# Antibody Fv replacements against a polymerase beta nucleotidyltransferase domain

The target is a bacterial polymerase beta nucleotidyltransferase domain-containing protein.

Target sequence: MLDIENYQRKIISICQKYRVKSLSIFGSALTEHFNESSDVDFLIELEGAVDGIKRYMNVKFELEELFSRPVDLVMPKSLKNSRIKEYIFSNIKTVYAS

Starting Fv, numbered sequentially along each chain: VH: QVQLVQSGAEVKKPGSSVKVSCKASGGSLYVYFISWVRQAPGQGLEWMGWIFTDFDETNYAQKFQGRVIITADESSNTAYMELNSLKSEDTAVYYCAKNMIDLSPRSSKPSDKSFDIWGQGTMVTVSS VL: DIVLTQTPLSLPVSLGDQASISCRSSQSLLGKYEWLGRHWYLQKPGQSPKLLIYKVSNRASGVPDRFSGSGSGTDFTLKISRVEAEDLGVYFCSQLNDDFRFTFGAGTKLELK

The two are predicted to dock like this:
């Protein structure tokens, strides 16, 4: 399980910088199966639409630098499959909200 | 499984406009990007712009800035490219393409791995 | 915008030959996002372009392993270890700049001698 509290100040800084509305962690990072080869998965909502792609990619890259591993950012509108959606929301923790 | 189907060929006069449609069908999609690319007869590929449908965010090649408008309608799952003030040099096949930038989640489920999907192309002829 | 210089523009081959096609970006410094759009496409007459290689070196689904991509700095390369008849056509490279705008190379026609 990832110790997300060690990263909290930097997560807040990144989210404020790029005007993130909410950021929530899910997947293996919240389980005992999390290890050195595991990715970190987030559900992200951005505030507003201006420069959305650039903000999305910068958040992804800065989180990847922070965790020294691949980071996947999932946006709620991209969740069309009900099974994937149910999986994500069954074990999710909000780490930033504006 | 996903297909992009474009509107039919058009013949236009100089100074007019054309609006090409691109309808996505089949499968579950991440609708991140729809790009428009054109190809004049015997020439290479020329990127015109994209729309990221979640934000209605657009980005246009500098050459087309001010003449091209790319839009999308989520309810009909259709993207549009409108090119204004047509010239004979705009005679080309116009393609739409999905996921020219792979933003799909790396650790997500494998069915959503990004593949480059192109429409069949729409010939636009601008007669002098 | 970035200019991609693709070489050669025409590449006559015999079947079974190794072929190499390169692209050079006019941008002298790598941005954060350039590699995301460094792709290779094959277009056969009357067809839409087909993705072969994405993100410099990843083969698209169904692309044979005789196709490989590599690159560093401003240059990236497509290689075909043994050209087959189905590989003939025009190859295009692409690149993404930091503002997420694409550019295509001019194309390389791979054709029989």
């Amino acid at each position: 399980m990832l110790d997300i509290e060690n990263y909290q100040r930097k997560i807040i800084s990144i989210c404020q910088k790029y005007r993130v509305k909410s950021l929530s962690i899910f997947g293996s990072a919240l389980t005992e199966h999390f290890n050195e080869s595991s990715d970190v998965d987030f559900l992200i909502e951005l505030e507003g639409a201006v420069d959305g792609i650039k903000r999305y990619m910068n958040v992804k890259f800065e989180l990847e630098e922070l965790f020294s591993r691949p980071v996947d950012l999932v946006m709620p509108k991209s969740l069309k499959n009900s099974r994937i959606k149910e999986y994500i929301f069954s074990n999710i923790k909000t780490v930033y909200a504006s | 499984q996903v297909q992009l189907v474009q509107s039919g060929a058009e013949v236009k006069k100089p100074g007019s406009s054309v609006k090409v449609s691109c309808k996505a069908s089949g499968g579950s999609l991440y609708v991140y990007f729809i790009s428009w690319v054109r190809q004049a007869p015997g020439q290479g590929l020329e990127w015109m712009g994209w729309i990221f449908t979640d934000f209605d965010e657009t980005n246009y090649a500098q050459k087309f800035q001010g003449r091209v408008i790319i839009t999308a309608d989520e309810s009909s799952n259709t993207a549009y490219m409108e090119l204004n003030s047509l010239k004979s040099e705009d005679t080309a096949v116009y393609y739409c393409a999905k996921n020219m930038i792979d933003l799909s989640p790396r650790s997500s489920k494998p069915s959503d791995k990004s593949f480059d999907i192109w429409g069949q192309g729409t010939m636009v002829t601008v007669s002098s | 915008d970035i200019v991609l210089t693709q070489t050669p523009l025409s590449l006559p081959v015999s079947l079974g030959d190794q072929a190499s096609i390169s692209c050079r970006s006019s941008q002298s410094l790598l941005g954060k996002y350039e590699w995301l759009g460094r792709h290779w496409y094959l277009q056969k007459p009357g067809q839409s372009p087909k993705l072969l290689i994405y993100k410099v070196s990843n083969r698209a689904s169904g692309v044979p392993d005789r196709f490989s991509g590599s690159g560093s700095g401003t240059d990236f390369t497509l290689k075909i270890s043994r050209v087959e008849a189905e590989d003939l056509g025009v190859y295009f490279c692409s690149q993404l700049n930091d503002d997420f705008r694409f550019t295509f190379g001019a194309g390389t026609k791979l054709e029989l001698k």

All structures and binding changes here are computed predictions, not experimental observations.

Candidate 1. Heavy-chain Y30H and K109F are predicted to bind about as well as the template, the best design so far. H30 packs against target K80, where Y30 met S78. Position 109 has no steady contact before or after. The starting design remains the template.

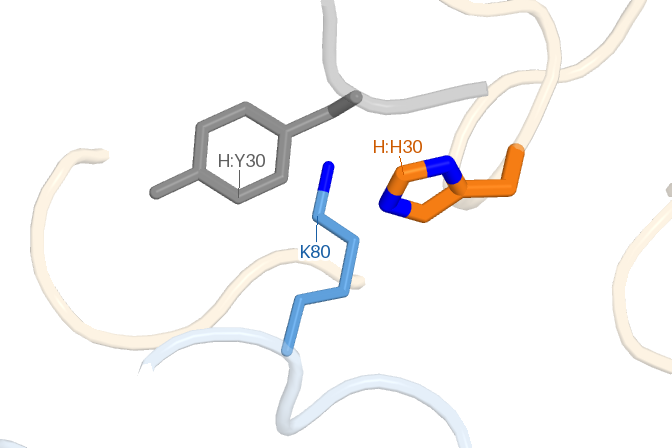
Heavy-chain Y30H near target K80, with the old binder overlaid on the new pose (old side chain gray, new orange, target blue). In every panel, a dashed line is a polar contact in that particular model; the discussion ignores those that don't recur across predictions.

Candidate 2. Heavy-chain F33M, S108R and K109Y: predicted binding improves. M33 only grazes target I53, which F33 packed against. However, R108 hydrogen-bonds to target Y87, and Y109 rests on target F26, D41 and Y87, hydrogen-bonding to D41. This wider CDR-H3 footprint may explain the gain. All three enter the template.

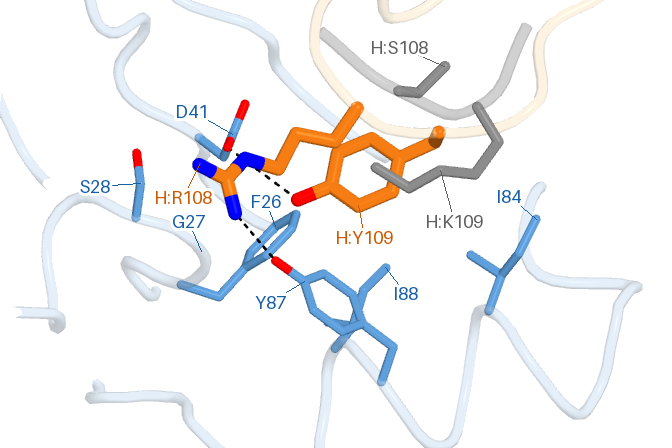
Heavy-chain K109Y and S108R near target F26, D41 and Y87.

Candidate 3. For predicted binding, heavy-chain F55D and E57N are highly detrimental. In the template, CDR-H2 F55 covers target L46, A49, G52 and M75, while E57 hydrogen-bonds to the backbone of target G52 and I53. The candidate has no reliable pose, but aspartate seems ill-suited to that nonpolar patch.

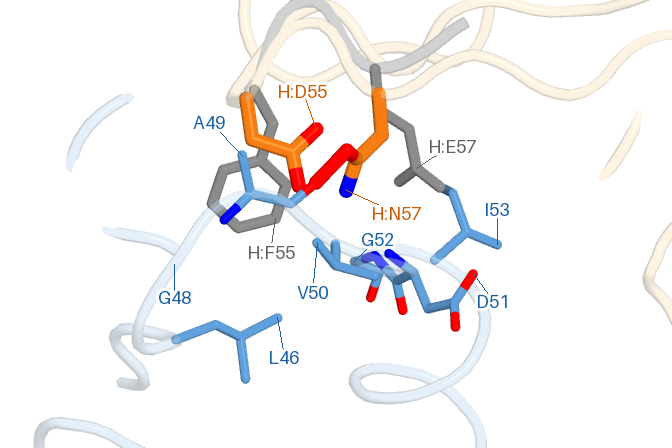
Heavy-chain F55D and E57N near target L46, G52 and I53.

Candidate 4. With heavy-chain E57Y and Y109F and light-chain F100S, much predicted affinity is lost. No dependable pose emerges. The replacements remove the carboxylate that binds the target backbone and the light-chain ring lying on target I53, K54 and M57, either of which could matter.

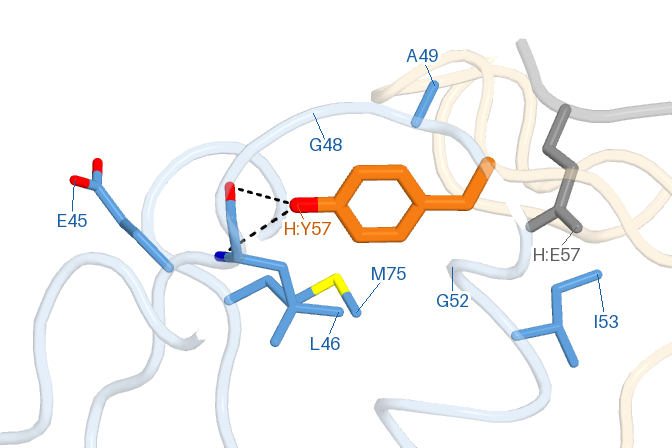
Heavy-chain E57Y near target G52, I53 and M75.

Candidate 5. Given heavy-chain F52R and L103Y, the variant is expected to fall short of the template. R52 keeps target I53 but loses M75. Y103 meets target K60 instead of the I53, Y56 and M57 that leucine covered. Both changes reduce hydrophobic packing, a likely cost.

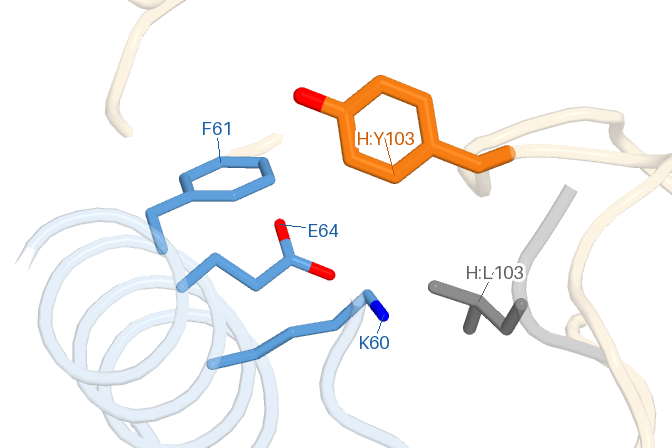
Heavy-chain L103Y near target K60, with the old binder overlaid on the new pose.

Candidate 6. Consider heavy-chain F52W and F55Y with light-chain Y33K. Predicted affinity barely moves. W52 extends to target L46, G52 and Y56, and Y55 hydrogen-bonds to the target L46 backbone. Light-chain K33 keeps target F61 but gives up K54 and N58, so gains and losses may cancel.

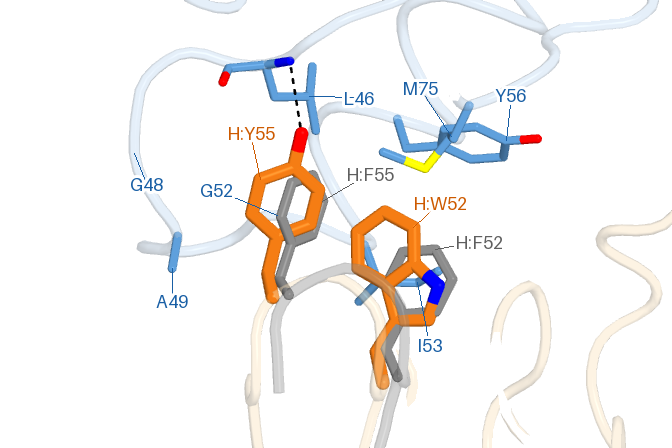
Heavy-chain F55Y and F52W near target L46, Y56 and M75.

Candidate 7. Modelling places heavy-chain W50H, F52Y and F55L far below the template. H50 and Y52 still reach target I53, but Y52 loses M75, and L55 leaves target L46, A49 and G52. Heavy-chain E57 also loses its bond to the target I53 backbone. Smaller side chains may fill this site poorly.

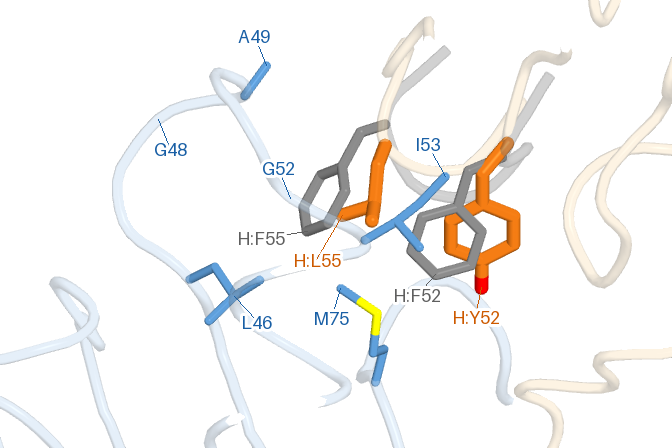
Heavy-chain F55L and F52Y near target I53 and M75.

Candidate 8. Heavy-chain S107N with light-chain D98L and D99T: predicted binding deteriorates sharply. S107 hydrogen-bonds to target D72 in the template, while D98 and D99 hold target K54 by a backbone hydrogen bond and a salt bridge, respectively. None of the new residues makes steady contact, and these lost polar links probably explain the drop.

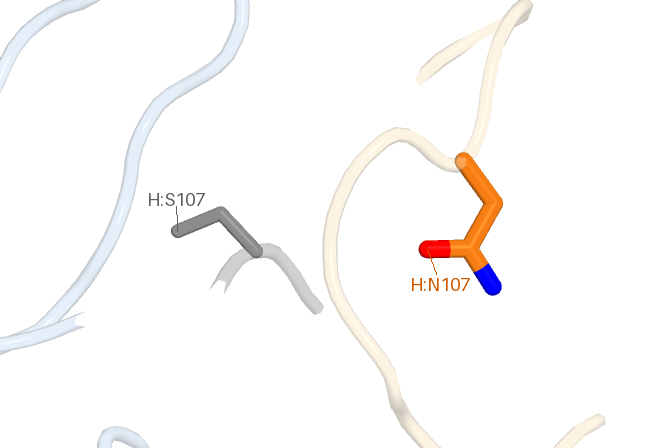
Heavy-chain S107N, with the old binder overlaid on the new pose and no target residue close enough to draw.

Candidate 9. Heavy-chain D54L and P110T are predicted to be beneficial. L54 packs against target M75, K77 and S78, plausibly suiting methionine and the lysine's nonpolar stem better than aspartate does. T110 gives up proline's contact with target I84, while heavy-chain R106 gains a salt bridge to target D39. Both replacements are carried forward.

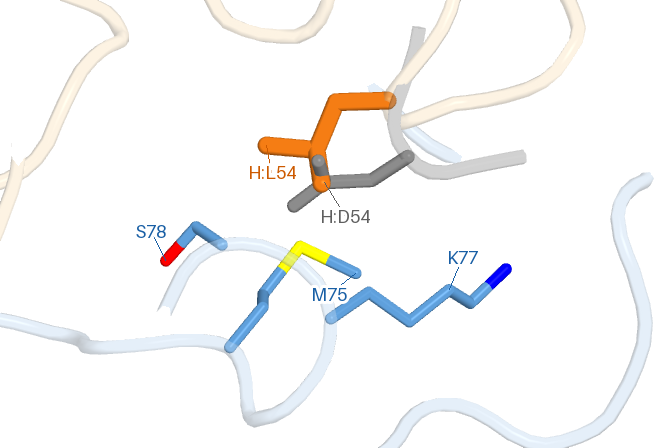
Heavy-chain D54L near target M75, K77 and S78.

Candidate 10. With heavy-chain P105Y and light-chain L36D and D98Y, predicted affinity is essentially unchanged. Y105 reaches hydrophobic target F26, V74 and I84, whereas proline had only glancing contacts. The light-chain replacements contribute little contact, and light-chain Y33 loses its hydrogen bond to target N58, perhaps offsetting the new packing.

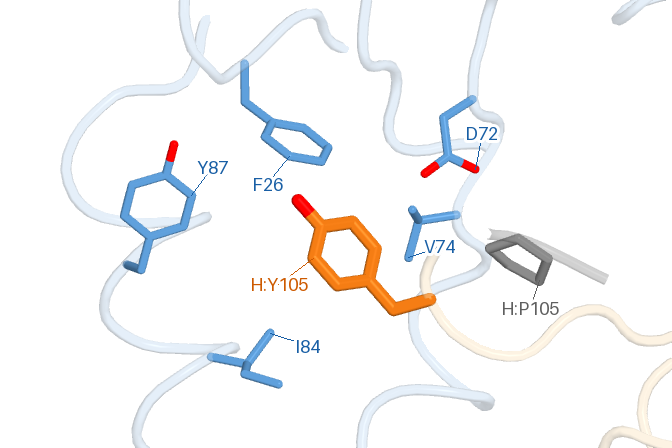
Heavy-chain P105Y near target F26, V74 and I84, with the old binder overlaid on the new pose.

Candidate 11. Given heavy-chain Y109H and light-chain K32R, the variant is expected to roughly equal the template. H109 loses tyrosine's contacts with target F26, D41, V74, I84 and I88. R32 keeps target F61 but drops the hydrogen bond to N58. The contacts do not explain why this costs so little.

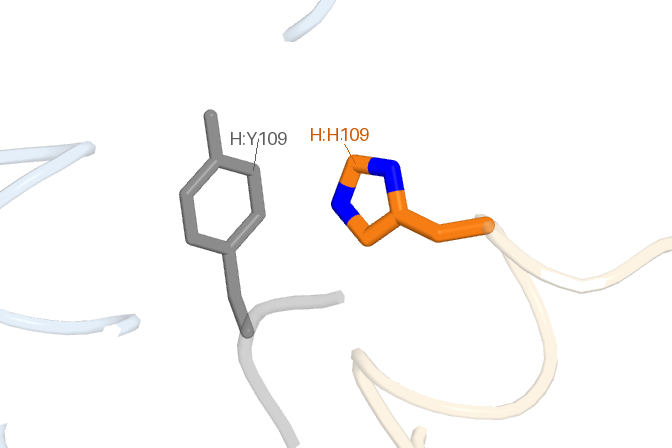
Heavy-chain Y109H, with the old binder overlaid on the new pose and no target residue close enough to draw.

Candidate 12. Consider heavy-chain S104Y with light-chain K32Q and D98E. Predicted affinity stays about level. Y104, replacing a serine without steady contact, merely brushes the target around Y56 and M75. E98 grazes target K54 as aspartate did. Q32 keeps target F61 without bonding to N58, suggesting that bond is dispensable.

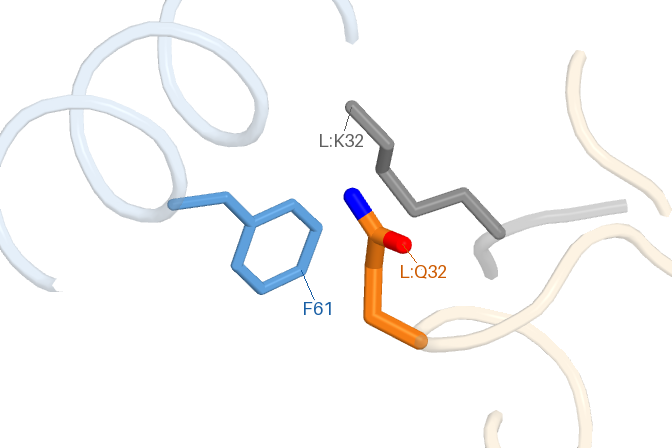
Light-chain K32Q near target F61, with the old binder overlaid on the new pose.

Candidate 13. Modelling puts heavy-chain Y30S, Y109H and T110S about level with the template. S30 loses tyrosine's packing on target K77, and neither H109 nor S110 makes steady contact. Again, Y109 appears less important than its footprint suggests.

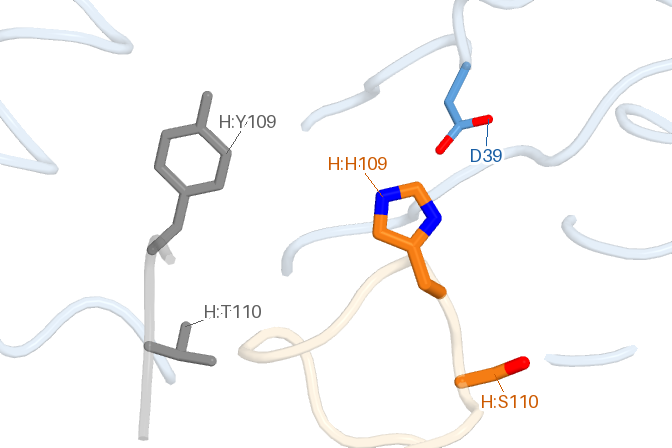
Heavy-chain Y109H and T110S near target D39, with the old binder overlaid on the new pose.

Candidate 14. Heavy-chain L54I and light-chain Y33F: predicted binding improves. I54 retains leucine's contacts with target M75, K77 and S78. F33 stays on target M57 and F61 and packs against N58 instead of hydrogen-bonding to it. A closer nonpolar fit is possible, though the contacts reveal no clear cause. Both join the template.

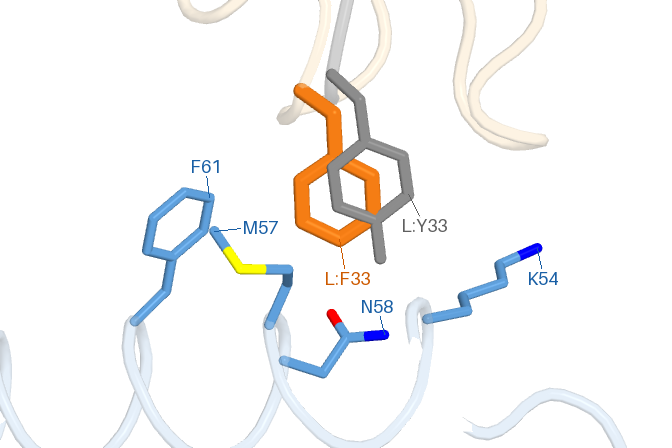
Light-chain Y33F near target M57, N58 and F61.

Candidate 15. For predicted binding, heavy-chain S28D, P105F and D112L are beneficial. D28 forms a salt bridge with target K80, where serine had no steady contact. F105 settles on target V74, I84 and I88, which proline did not engage. Position 112 stays clear of the target. Charge pairing and hydrophobic burial may both help, and all three are kept.

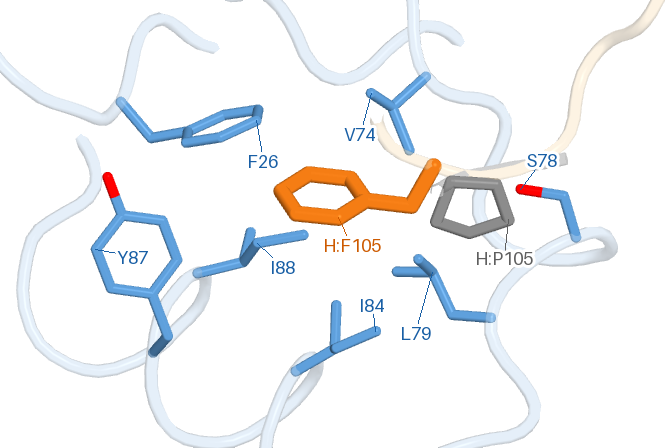
Heavy-chain P105F near target V74, I84 and I88.

Candidate 16. With heavy-chain S111G and light-chain K32S and L36N, predicted affinity changes little. S32 loses the bond to target N58 and only skims F61, further suggesting a tolerant position. The other two sites lack steady contacts before and after.

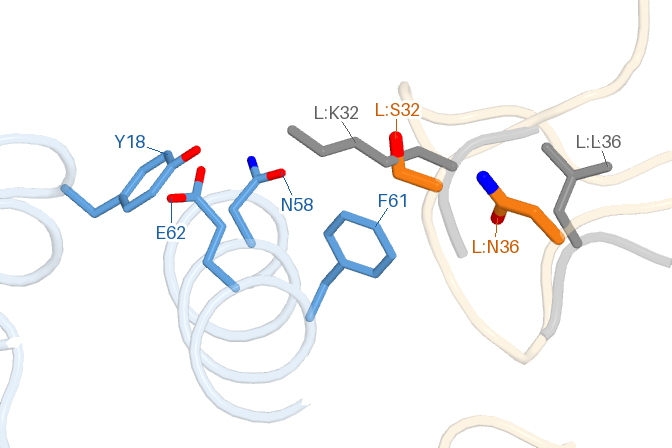
Light-chain K32S and L36N near target N58 and F61.

Candidate 17. Given heavy-chain E57Q and F105L and light-chain F100H, the variant is expected to fall far short of the template. Q57 removes a like-charge pairing with target D51 but loses the bond to the G52 backbone. L105 keeps only target V74, and H100 loses target M57. Each loss could contribute.

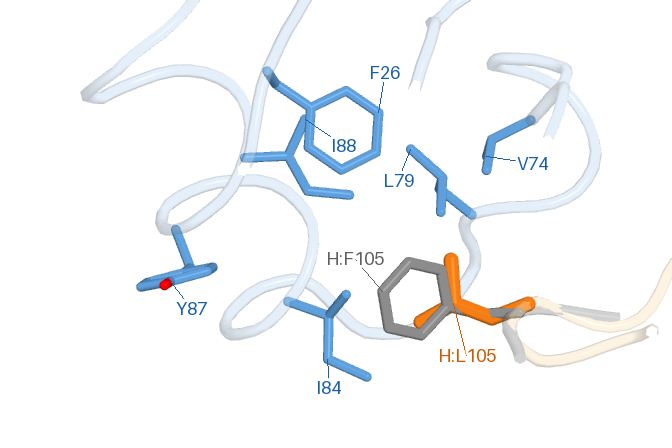
Heavy-chain F105L near target V74, I84 and I88.

Candidate 18. Consider heavy-chain Y30I and light-chain G37S. Predicted affinity is about the same. I30 packs against target K77 as tyrosine did, and position 37 makes no steady contact either way. The template stands.

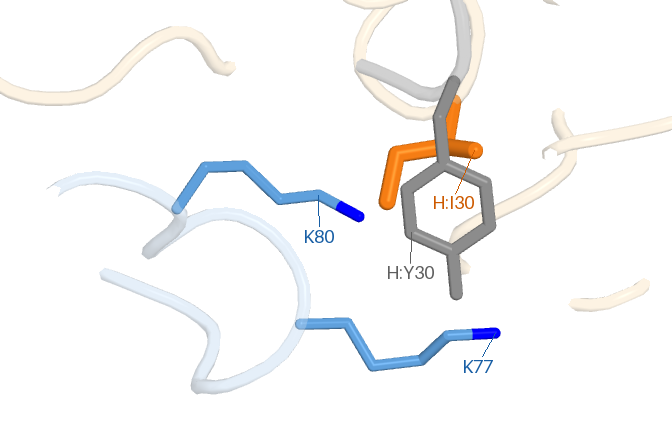
Heavy-chain Y30I near target K77 and K80.

The best design overall is candidate 15, with a confidently modelled interface and far better predicted binding than the start. It carries heavy-chain S28D, F33M, D54I, P105F, S108R, K109Y, P110T and D112L, plus light-chain Y33F.

Final sequence: VH: QVQLVQSGAEVKKPGSSVKVSCKASGGDLYVYMISWVRQAPGQGLEWMGWIFTIFDETNYAQKFQGRVIITADESSNTAYMELNSLKSEDTAVYYCAKNMIDLSFRSRYTSLKSFDIWGQGTMVTVSS VL: DIVLTQTPLSLPVSLGDQASISCRSSQSLLGKFEWLGRHWYLQKPGQSPKLLIYKVSNRASGVPDRFSGSGSGTDFTLKISRVEAEDLGVYFCSQLNDDFRFTFGAGTKLELK

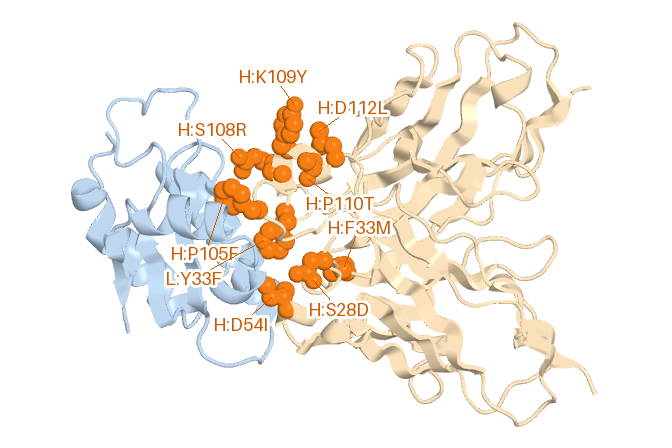
The final complex, with the target pale blue, the binder pale orange and side chains differing from the start as orange spheres.

Because replacements came in groups, individual preferences are inferences. The predictions favor hydrophobic coverage of target I53, Y56, M57, F61 and M75: aromatic rings at heavy-chain 52 and 55 and light-chain 33 and 100, and aliphatic side chains at heavy-chain 54 and 103. Heavy-chain F105 extends this coverage to target V74, I84 and I88.

The favored polar contacts are heavy-chain E57 to the target G52 and I53 backbone, despite nearby D51, and light-chain D99 to target K54. The final model also pairs heavy-chain D28 with target K80 and heavy-chain R108 with target D72. Heavy-chain 30 and 109 and light-chain 32 appear tolerant. The predictions argue against charged residues at heavy-chain 52 or 55, shrinking heavy-chain F55 or light-chain F100, and giving up heavy-chain E57 or light-chain D99.